User: The target is the NTF2-related export protein-like from Teleopsis dalmanni: MDPALKEQMSHQIADSFTKSYYGAMDKSREKVIDFYMDGFMIDWNEEYFRERETAQDFLLHKTPESEHEITSIMPVVKTTEKVKGITSMSVNAMGNVHYKGLGVKVFYQDFHLVKMGNDWKIYSTILRD
The starting minibinder is: MEFTKEDINIIRVAIFRFLFDKYGSLSEETAKKINDPEWAKKYFEEHPEEVQKYIDKYLEYLQ

Predicted starting complex, target first:
Amino acid sequence: MDPALKEQMSHQIADSFTKSYYGAMDKSREKVIDFYMDGFMIDWNEEYFRERETAQDFLLHKTPESEHEITSIMPVVKTTEKVKGITSMSVNAMGNVHYKGLGVKVFYQDFHLVKMGNDWKIYSTILRD
Amino acid sequence: MEFTKEDINIIRVAIFRFLFDKYGSLSEETAKKINDPEWAKKYFEEHPEEVQKYIDKYLEYLQ
């Protein structure tokens, strides 16, 4: 694959994923768990979730309403993905999140994404805010 | 020596994680500085051991 095309594709994937993910976080929180593949891990400010039911409860009931403003998106694709195209990648997002009742925080979030069929699913994520 | 675009991105993530671990949160001013490649390069040059430790941690995570 042409290196320039690979870079362009990785940025397109990262942009589309983050728009969809944070759109769901902000406007359709009940759908966020669907971004996660089986066997996922969430590290949310050093609190860990590996089970769908507890992660869903945390996202819906223990995380305030939010509005994310993403200021930087950084995809990283390993060179070993050259032969089969892009099947996994890291995406780092940074920006500001406005939590209802808490104000604005600077955040970063790292996603390890795996392509499953036509979808990109989260294998693991680390959030700090 | 020049850093690739990918190298700069890894350095910025490392600096963010290091400073977040150290202070518990980051200001918007600091976050804007980290997003500036020239600032990030300078910070790495001035704090090579601490930032390198976080680069190594991030590269292990990407494995």
């Amino acid at each position: 694959m042409d290196p320039a095309l690979k870079e362009q594709m990785s940025h397109q994937i990262a942009d589309s994923f983050t728009k969809s993910y944070y759109g769901a976080m902000d406007k359709s929180r009940e759908k966020v768990i669907d971004f996660y593949m089986d066997g996922f891990m969430i590290d949310w400010n050093e609190e860990y979730f590996r089970e769908r039911e507890t992660a869903q409860d945390f996202l819906l009931h223990k995380t305030p309403e939010s509005e994310h403003e993403i200021t930087s998106i950084m995809p990283v694709v390993k060179t070993t993905e050259k032969v089969k195209g892009i099947t996994s990648m890291s995406v780092n997002a940074m920006g500001n999140v406005h939590y209802k009742g808490l104000g604005v925080k600077v955040f970063y979030q790292d996603f390890h994404l795996v392509k499953m069929g036509n979808d990109w699913k989260i294998y693991s994520t680390i959030l700090r805010d | 020596m020049e850093f690739t675009k990918e190298d700069i991105n890894i350095i910025r993530v490392a600096i963010f994680r290091f400073l977040f671990d150290k202070y518990g949160s980051l200001s918007e001013e600091t976050a804007k500085k980290i997003n500036d490649p020239e600032w990030a390069k300078k910070y790495f040059e001035e704090h090579p051991e601490e930032v390198q430790k976080y680069i190594d941690k991030y590269l292990e995570y990407l494995q």
What is the site like?

Reply: It is mostly β-strands, where hydrophobic target residues such as Met74, Val106 and Tyr108 lie alongside polar and charged ones. Every structure and binding effect here is computed rather than measured.

User: Does binding get better or worse with V13A, in the binder's helix 1?

Reply: The starting design has no reliable placement on the target, so Val13's contacts are unknown. Most likely neither, by prediction. The variant is also unplaced, and the start remains the reference, the best design so far.

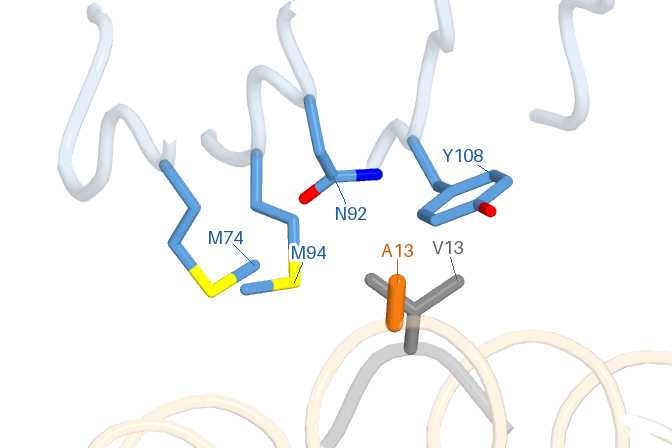
V13A near target Met74, Asn92, Met94 and Tyr108, with the old side chain gray, the new orange and target residues blue. Each close-up shows one of several predicted models, with close polar atoms joined by dashes; the text counts only contacts that most of the models share.

User: Tell me what K5R, also in helix 1, does to affinity.

Reply: It leaves predicted affinity about unchanged. The positive charge is preserved, and the pose stays uncertain.

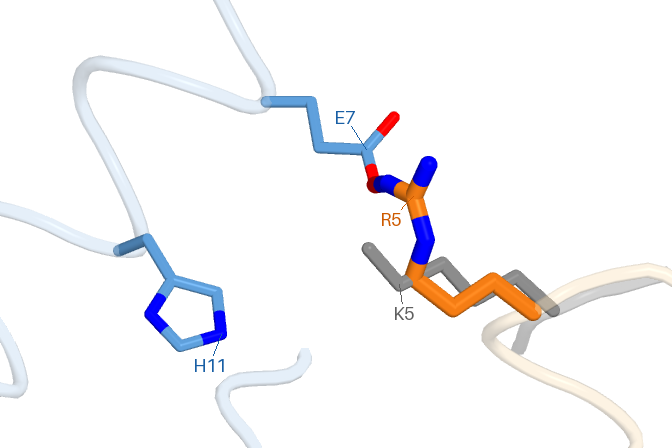
K5R near target Glu7 and His11.

User: How's binding affected by L59V, in helix 4?

Reply: It isn't, really, as modelled. The shorter hydrophobic side chain brings no dependable pose either.

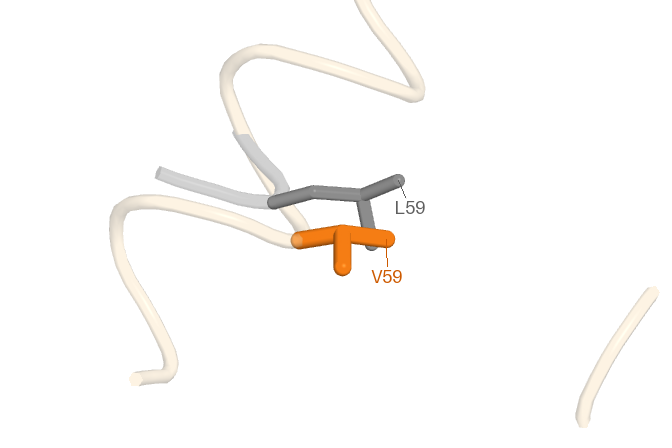
L59V, with no target residue close enough to draw.

User: Is R12A+E28D, in helices 1 and 2, better or worse?

Reply: Worse, the prediction says. Both side chains shorten, but without a trustworthy pose, contacts cannot explain the decline.

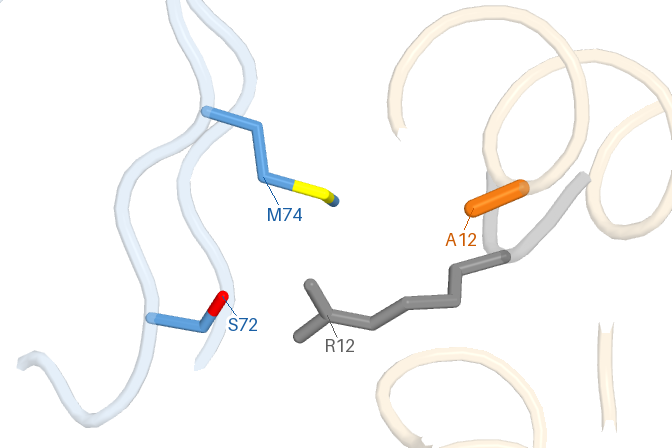
R12A near target Ser72 and Met74.

User: What does R12I do to affinity?

Reply: It raises predicted affinity greatly. The binder now takes a definite pose, with Ile12 against target Met74. A sizeable hydrophobic side chain probably suits that methionine better than charged arginine does. This becomes the reference.

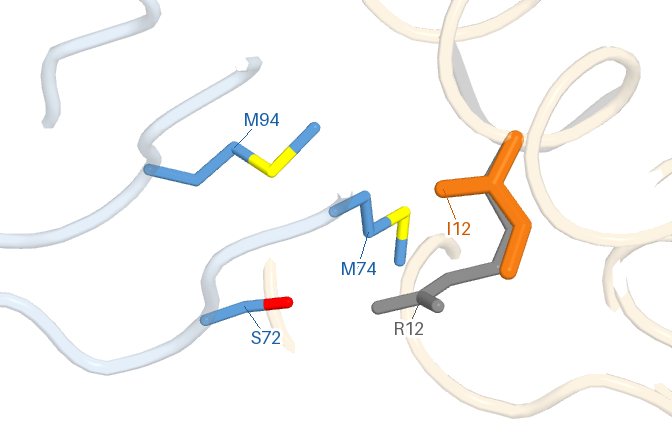
R12I near target Ser72, Met74 and Met94.

User: How's binding affected by D7E+L26I?

Reply: Asp7, in helix 1, has no lasting target contact, and Leu26, in a loop, grazes target Val106. The computed effect is negative. The replacements behave much like the originals, but binder Phe20 loses target Phe107. That may matter, though neither mutation can be singled out.

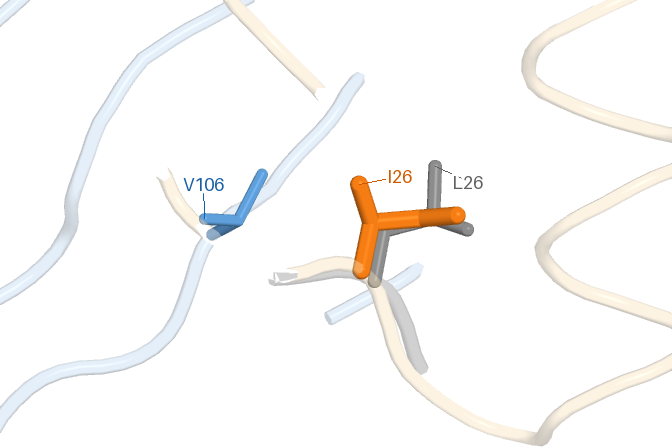
L26I near target Val106.

User: Does binding get better or worse with I12V+R17E?

Reply: In helix 1, Ile12 rests on target Met74 and Arg17 on target Tyr108. Worse, as predicted. Val12 meets target Met94 instead, and Glu17 forms a salt bridge with target Arg128. However, binder Phe20 loses target Val106 and Phe107, and binder Ala31 also loses Val106. The lost packing plausibly outweighs the new charge pair.

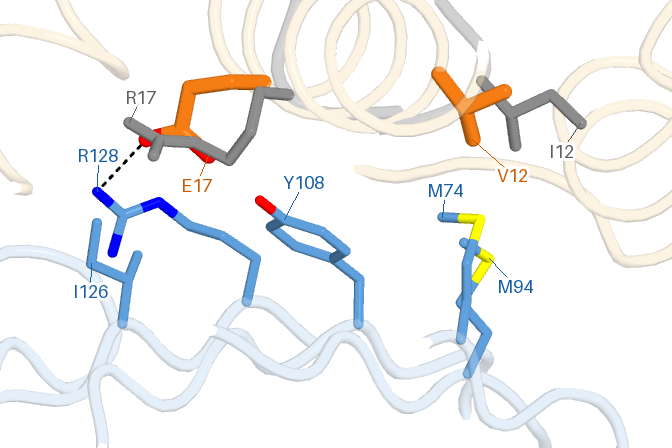
I12V+R17E near target Met74, Met94, Tyr108 and Arg128.

User: Tell me what V13A+Y61R does to affinity.

Reply: Val13 touches target Asn92 and Tyr108, while Tyr61, in helix 4, lies against target His112 and hydrogen-bonds to Ser124. The pair raises predicted affinity greatly and becomes the reference.

Ala13 keeps target Tyr108. Arg61 forms a salt bridge with target Asp110, makes a backbone hydrogen bond with His112, bonds to Ser124's backbone and side chain, and leans on Ile126. Binder Asn35 also gains target Met94. Arginine's charge and reach seem well matched to this polar patch, but this round doesn't separate the mutations.

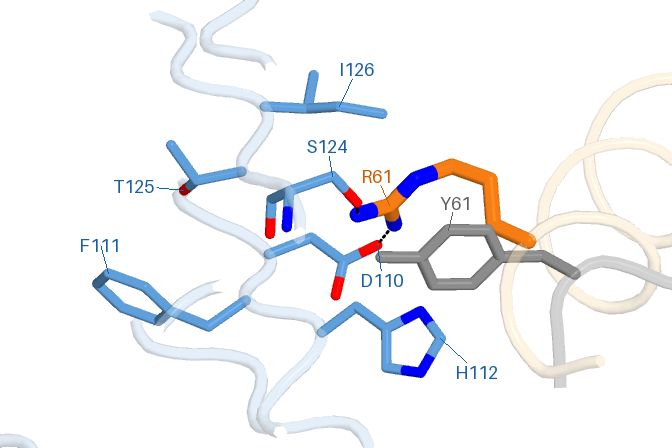
Y61R near target Asp110, His112, Ser124 and Ile126.

User: How's binding affected by R61M+L62I?

Reply: Arg61 holds that network, and neighbouring Leu62 touches target Lys78 and Ser90. Very negatively, by prediction. Met61 contacts target Asp110 and Ile126 without the salt bridge or hydrogen bonds, and Ile62 keeps only Ser90. The missing polar bonds are a likely cause, though either mutation could contribute.

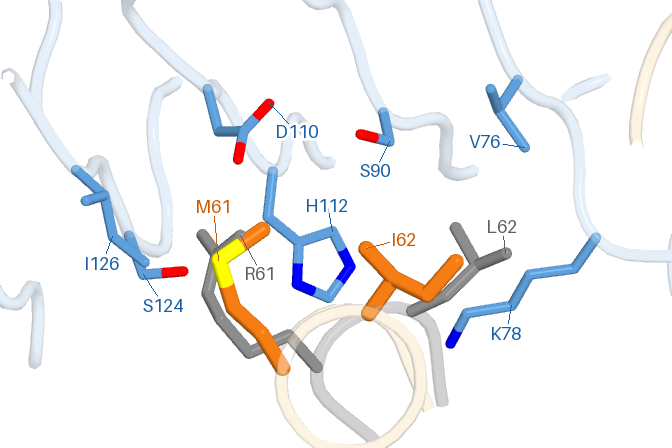
R61M+L62I near target Lys78, Ser90, Asp110 and Ile126.

User: Is Y58H better or worse?

Reply: Tyr58, in helix 4, sits against target Val76 and hydrogen-bonds to Ser90 and Asn92. Much worse, as modelled. His58 keeps only the Ser90 bond, so its smaller ring probably cannot span this patch.

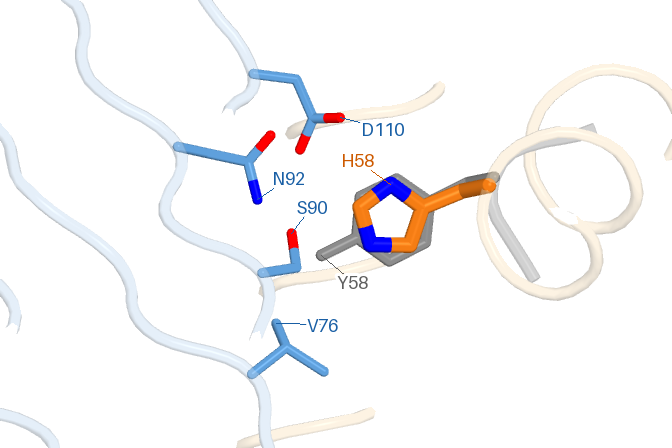
Y58H near target Val76, Ser90 and Asn92.

User: What does F20E do to affinity?

Reply: Phe20, in helix 1, nestles among target Val106, Phe107, Tyr108, Arg128 and Asp129. The mutation lowers predicted affinity sharply, and the binder can no longer be placed reliably. A carboxylate presumably cannot replace the ring's broad nonpolar contact.

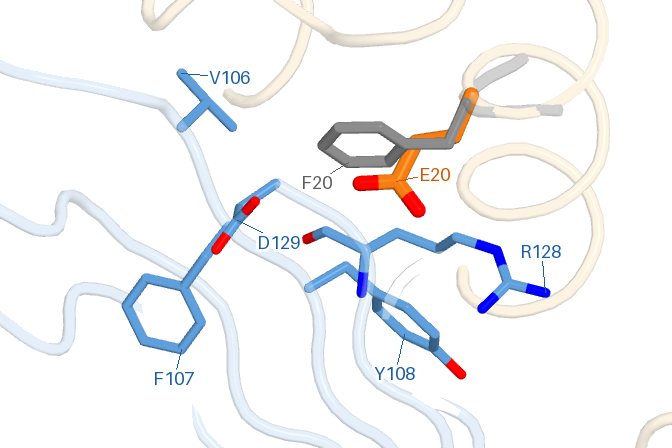
F20E laid onto the earlier design's pose, near target Val106, Phe107, Tyr108, Arg128 and Asp129.

User: How's binding affected by R61H?

Reply: Arg61 engages target Asp110, His112, Ser124 and Ile126. The expected effect is strongly negative. His61 keeps the backbone bond with His112 and touches Ser124 and Ile126, but the salt bridge and Ser124 hydrogen bonds disappear. Binder Arg17 also loses target Ile126. This lone mutation suggests that position 61 needs arginine's length and charge.

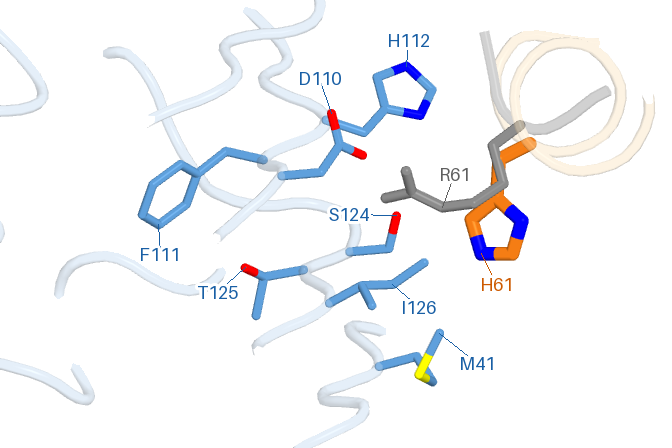
R61H near target Asp110, His112, Ser124 and Ile126.

User: Does binding get better or worse with E6N+E28Q?

Reply: Glu6, in helix 1, brushes target Val77, and Glu28 hydrogen-bonds to target Asn96. Better, by prediction, making this the reference. Asn6 lies against target Val76 and bonds to Val77's backbone. Gln28 keeps its hydrogen bond and adds packing against target Asn96 and Val106, while binder Tyr58 settles against target Asn92. Neutral amides may suit these uncharged surfaces better than acids, though neither mutation earns separate credit.

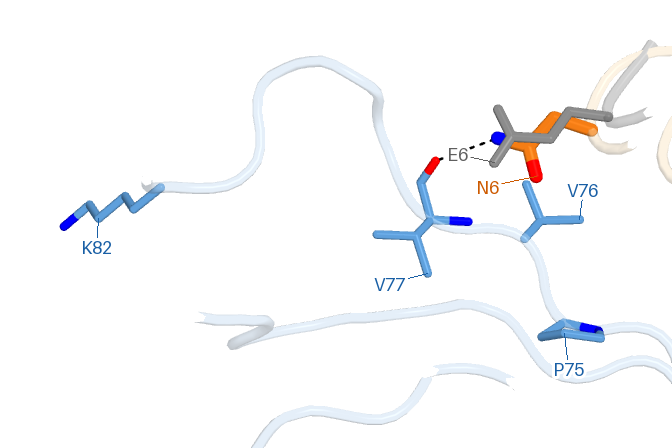
E6N near target Pro75, Val76 and Val77.

User: Tell me what K5Q does to affinity.

Reply: Lys5 lies against target Glu7, forming a salt bridge. The mutation leaves computed affinity about unchanged, so the reference stays. Gln5 only skims Glu7, suggesting the bridge contributes little.

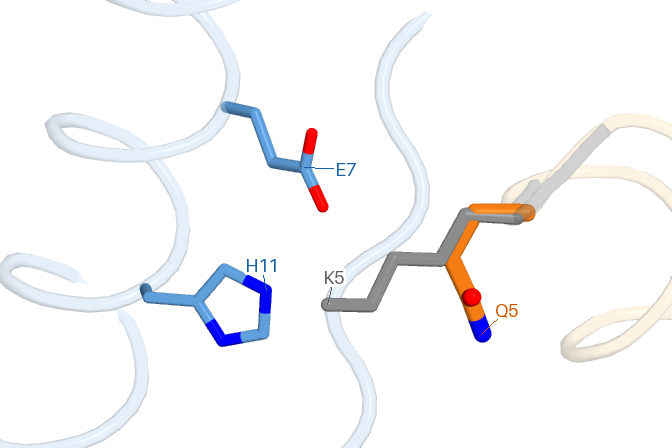
K5Q near target Glu7 and His11.

User: How's binding affected by L26I+S27D?

Reply: In the loop, Leu26 now rests on target Val106, which Ser27 just grazes. It isn't, really, as modelled. Ile26 and Asp27 reproduce those contacts, which probably explains the tie. Neither is kept.

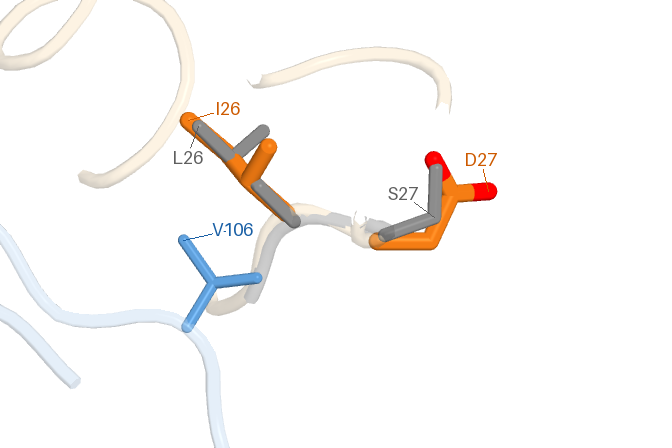
L26I+S27D near target Val106.

User: Is R17L better or worse?

Reply: Arg17 touches target Tyr108 and Ile126, close to the like-charged target Arg128. Most likely neither, by prediction, so the reference holds. Leu17 contacts Ile126 and Arg128, while binder Arg61 loses its bond to target Ser124's backbone. Relief from repulsion may offset the lost contacts.

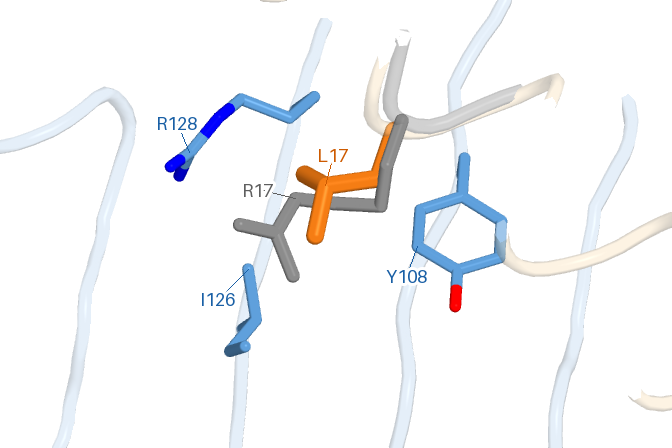
R17L near target Tyr108, Ile126 and Arg128.

User: What does F20Q do to affinity?

Reply: Phe20 still covers target Val106 through Tyr108, plus Arg128 and Asp129. The mutation lowers predicted affinity steeply. Gln20 touches Arg128 and bonds to Asp129's backbone but abandons the hydrophobic residues. Binder Ile12 gains target Met94 as binder Asn35 loses it, and binder Phe16 gains target Val106. As with glutamate, a polar group seems a poor substitute for the ring.

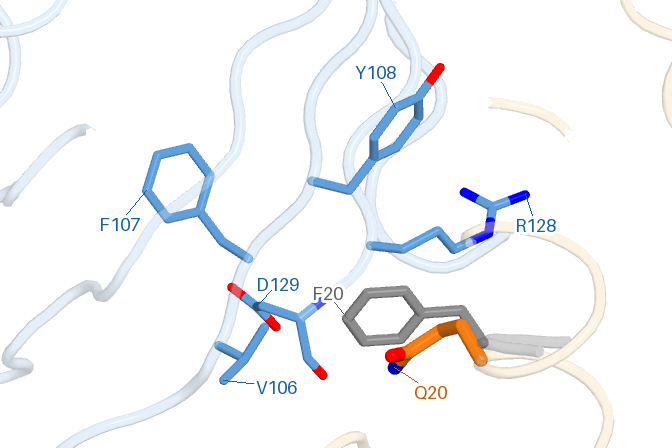
F20Q near target Val106, Phe107, Tyr108, Arg128 and Asp129.

User: How's binding affected by K5Q+L26I?

Reply: Lys5 pairs with target Glu7, and Leu26 meets target Val106. Hardly at all, as computed, and the reference stands. Gln5 has no persistent contact while Ile26 keeps Val106, again suggesting a dispensable salt bridge.

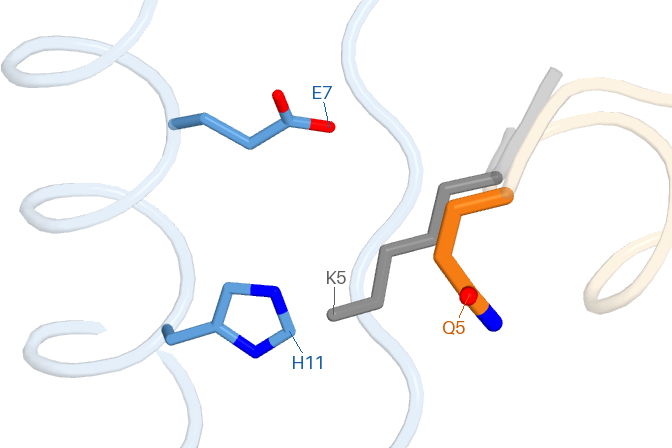
K5Q near target Glu7 and His11.

User: Which design is best overall, and what does this target want?

Reply: The best carries E6N+R12I+V13A+E28Q+Y61R and is predicted to bind far better than the start: MEFTKNDINIIIAAIFRFLFDKYGSLSQETAKKINDPEWAKKYFEEHPEEVQKYIDKYLERLQ

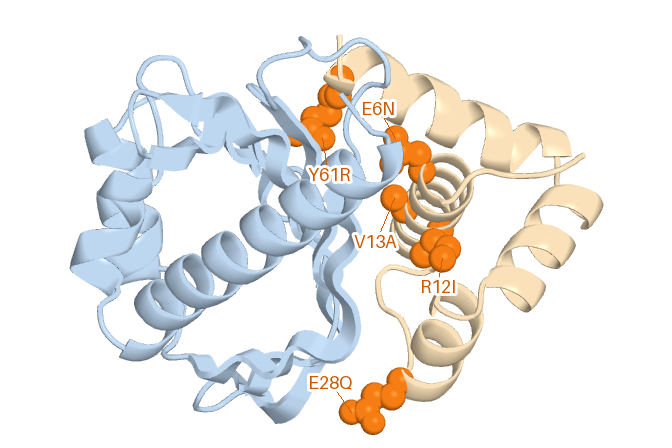
The final complex, with the target pale blue, the binder pale orange and side chains that differ from the start as orange spheres.

The predictions favor a hydrophobic face on binder helix 1, with isoleucine at 12 against target Met74 and phenylalanine at 20 across target Val106, Phe107 and Tyr108. On helix 4, they favor long hydrogen-bonding side chains: tyrosine at 58 for target Ser90 and Asn92, and arginine at 61 for target Asp110 and Ser124. Neutral amides at binder positions 6 and 28 are favored as a pair, while positions 5, 17, 26 and 27 tolerate some change.

They disfavor glutamate or glutamine at 20, histidine at 58 or 61, and giving up hydrophobic packing to gain a salt bridge or hydrogen bond.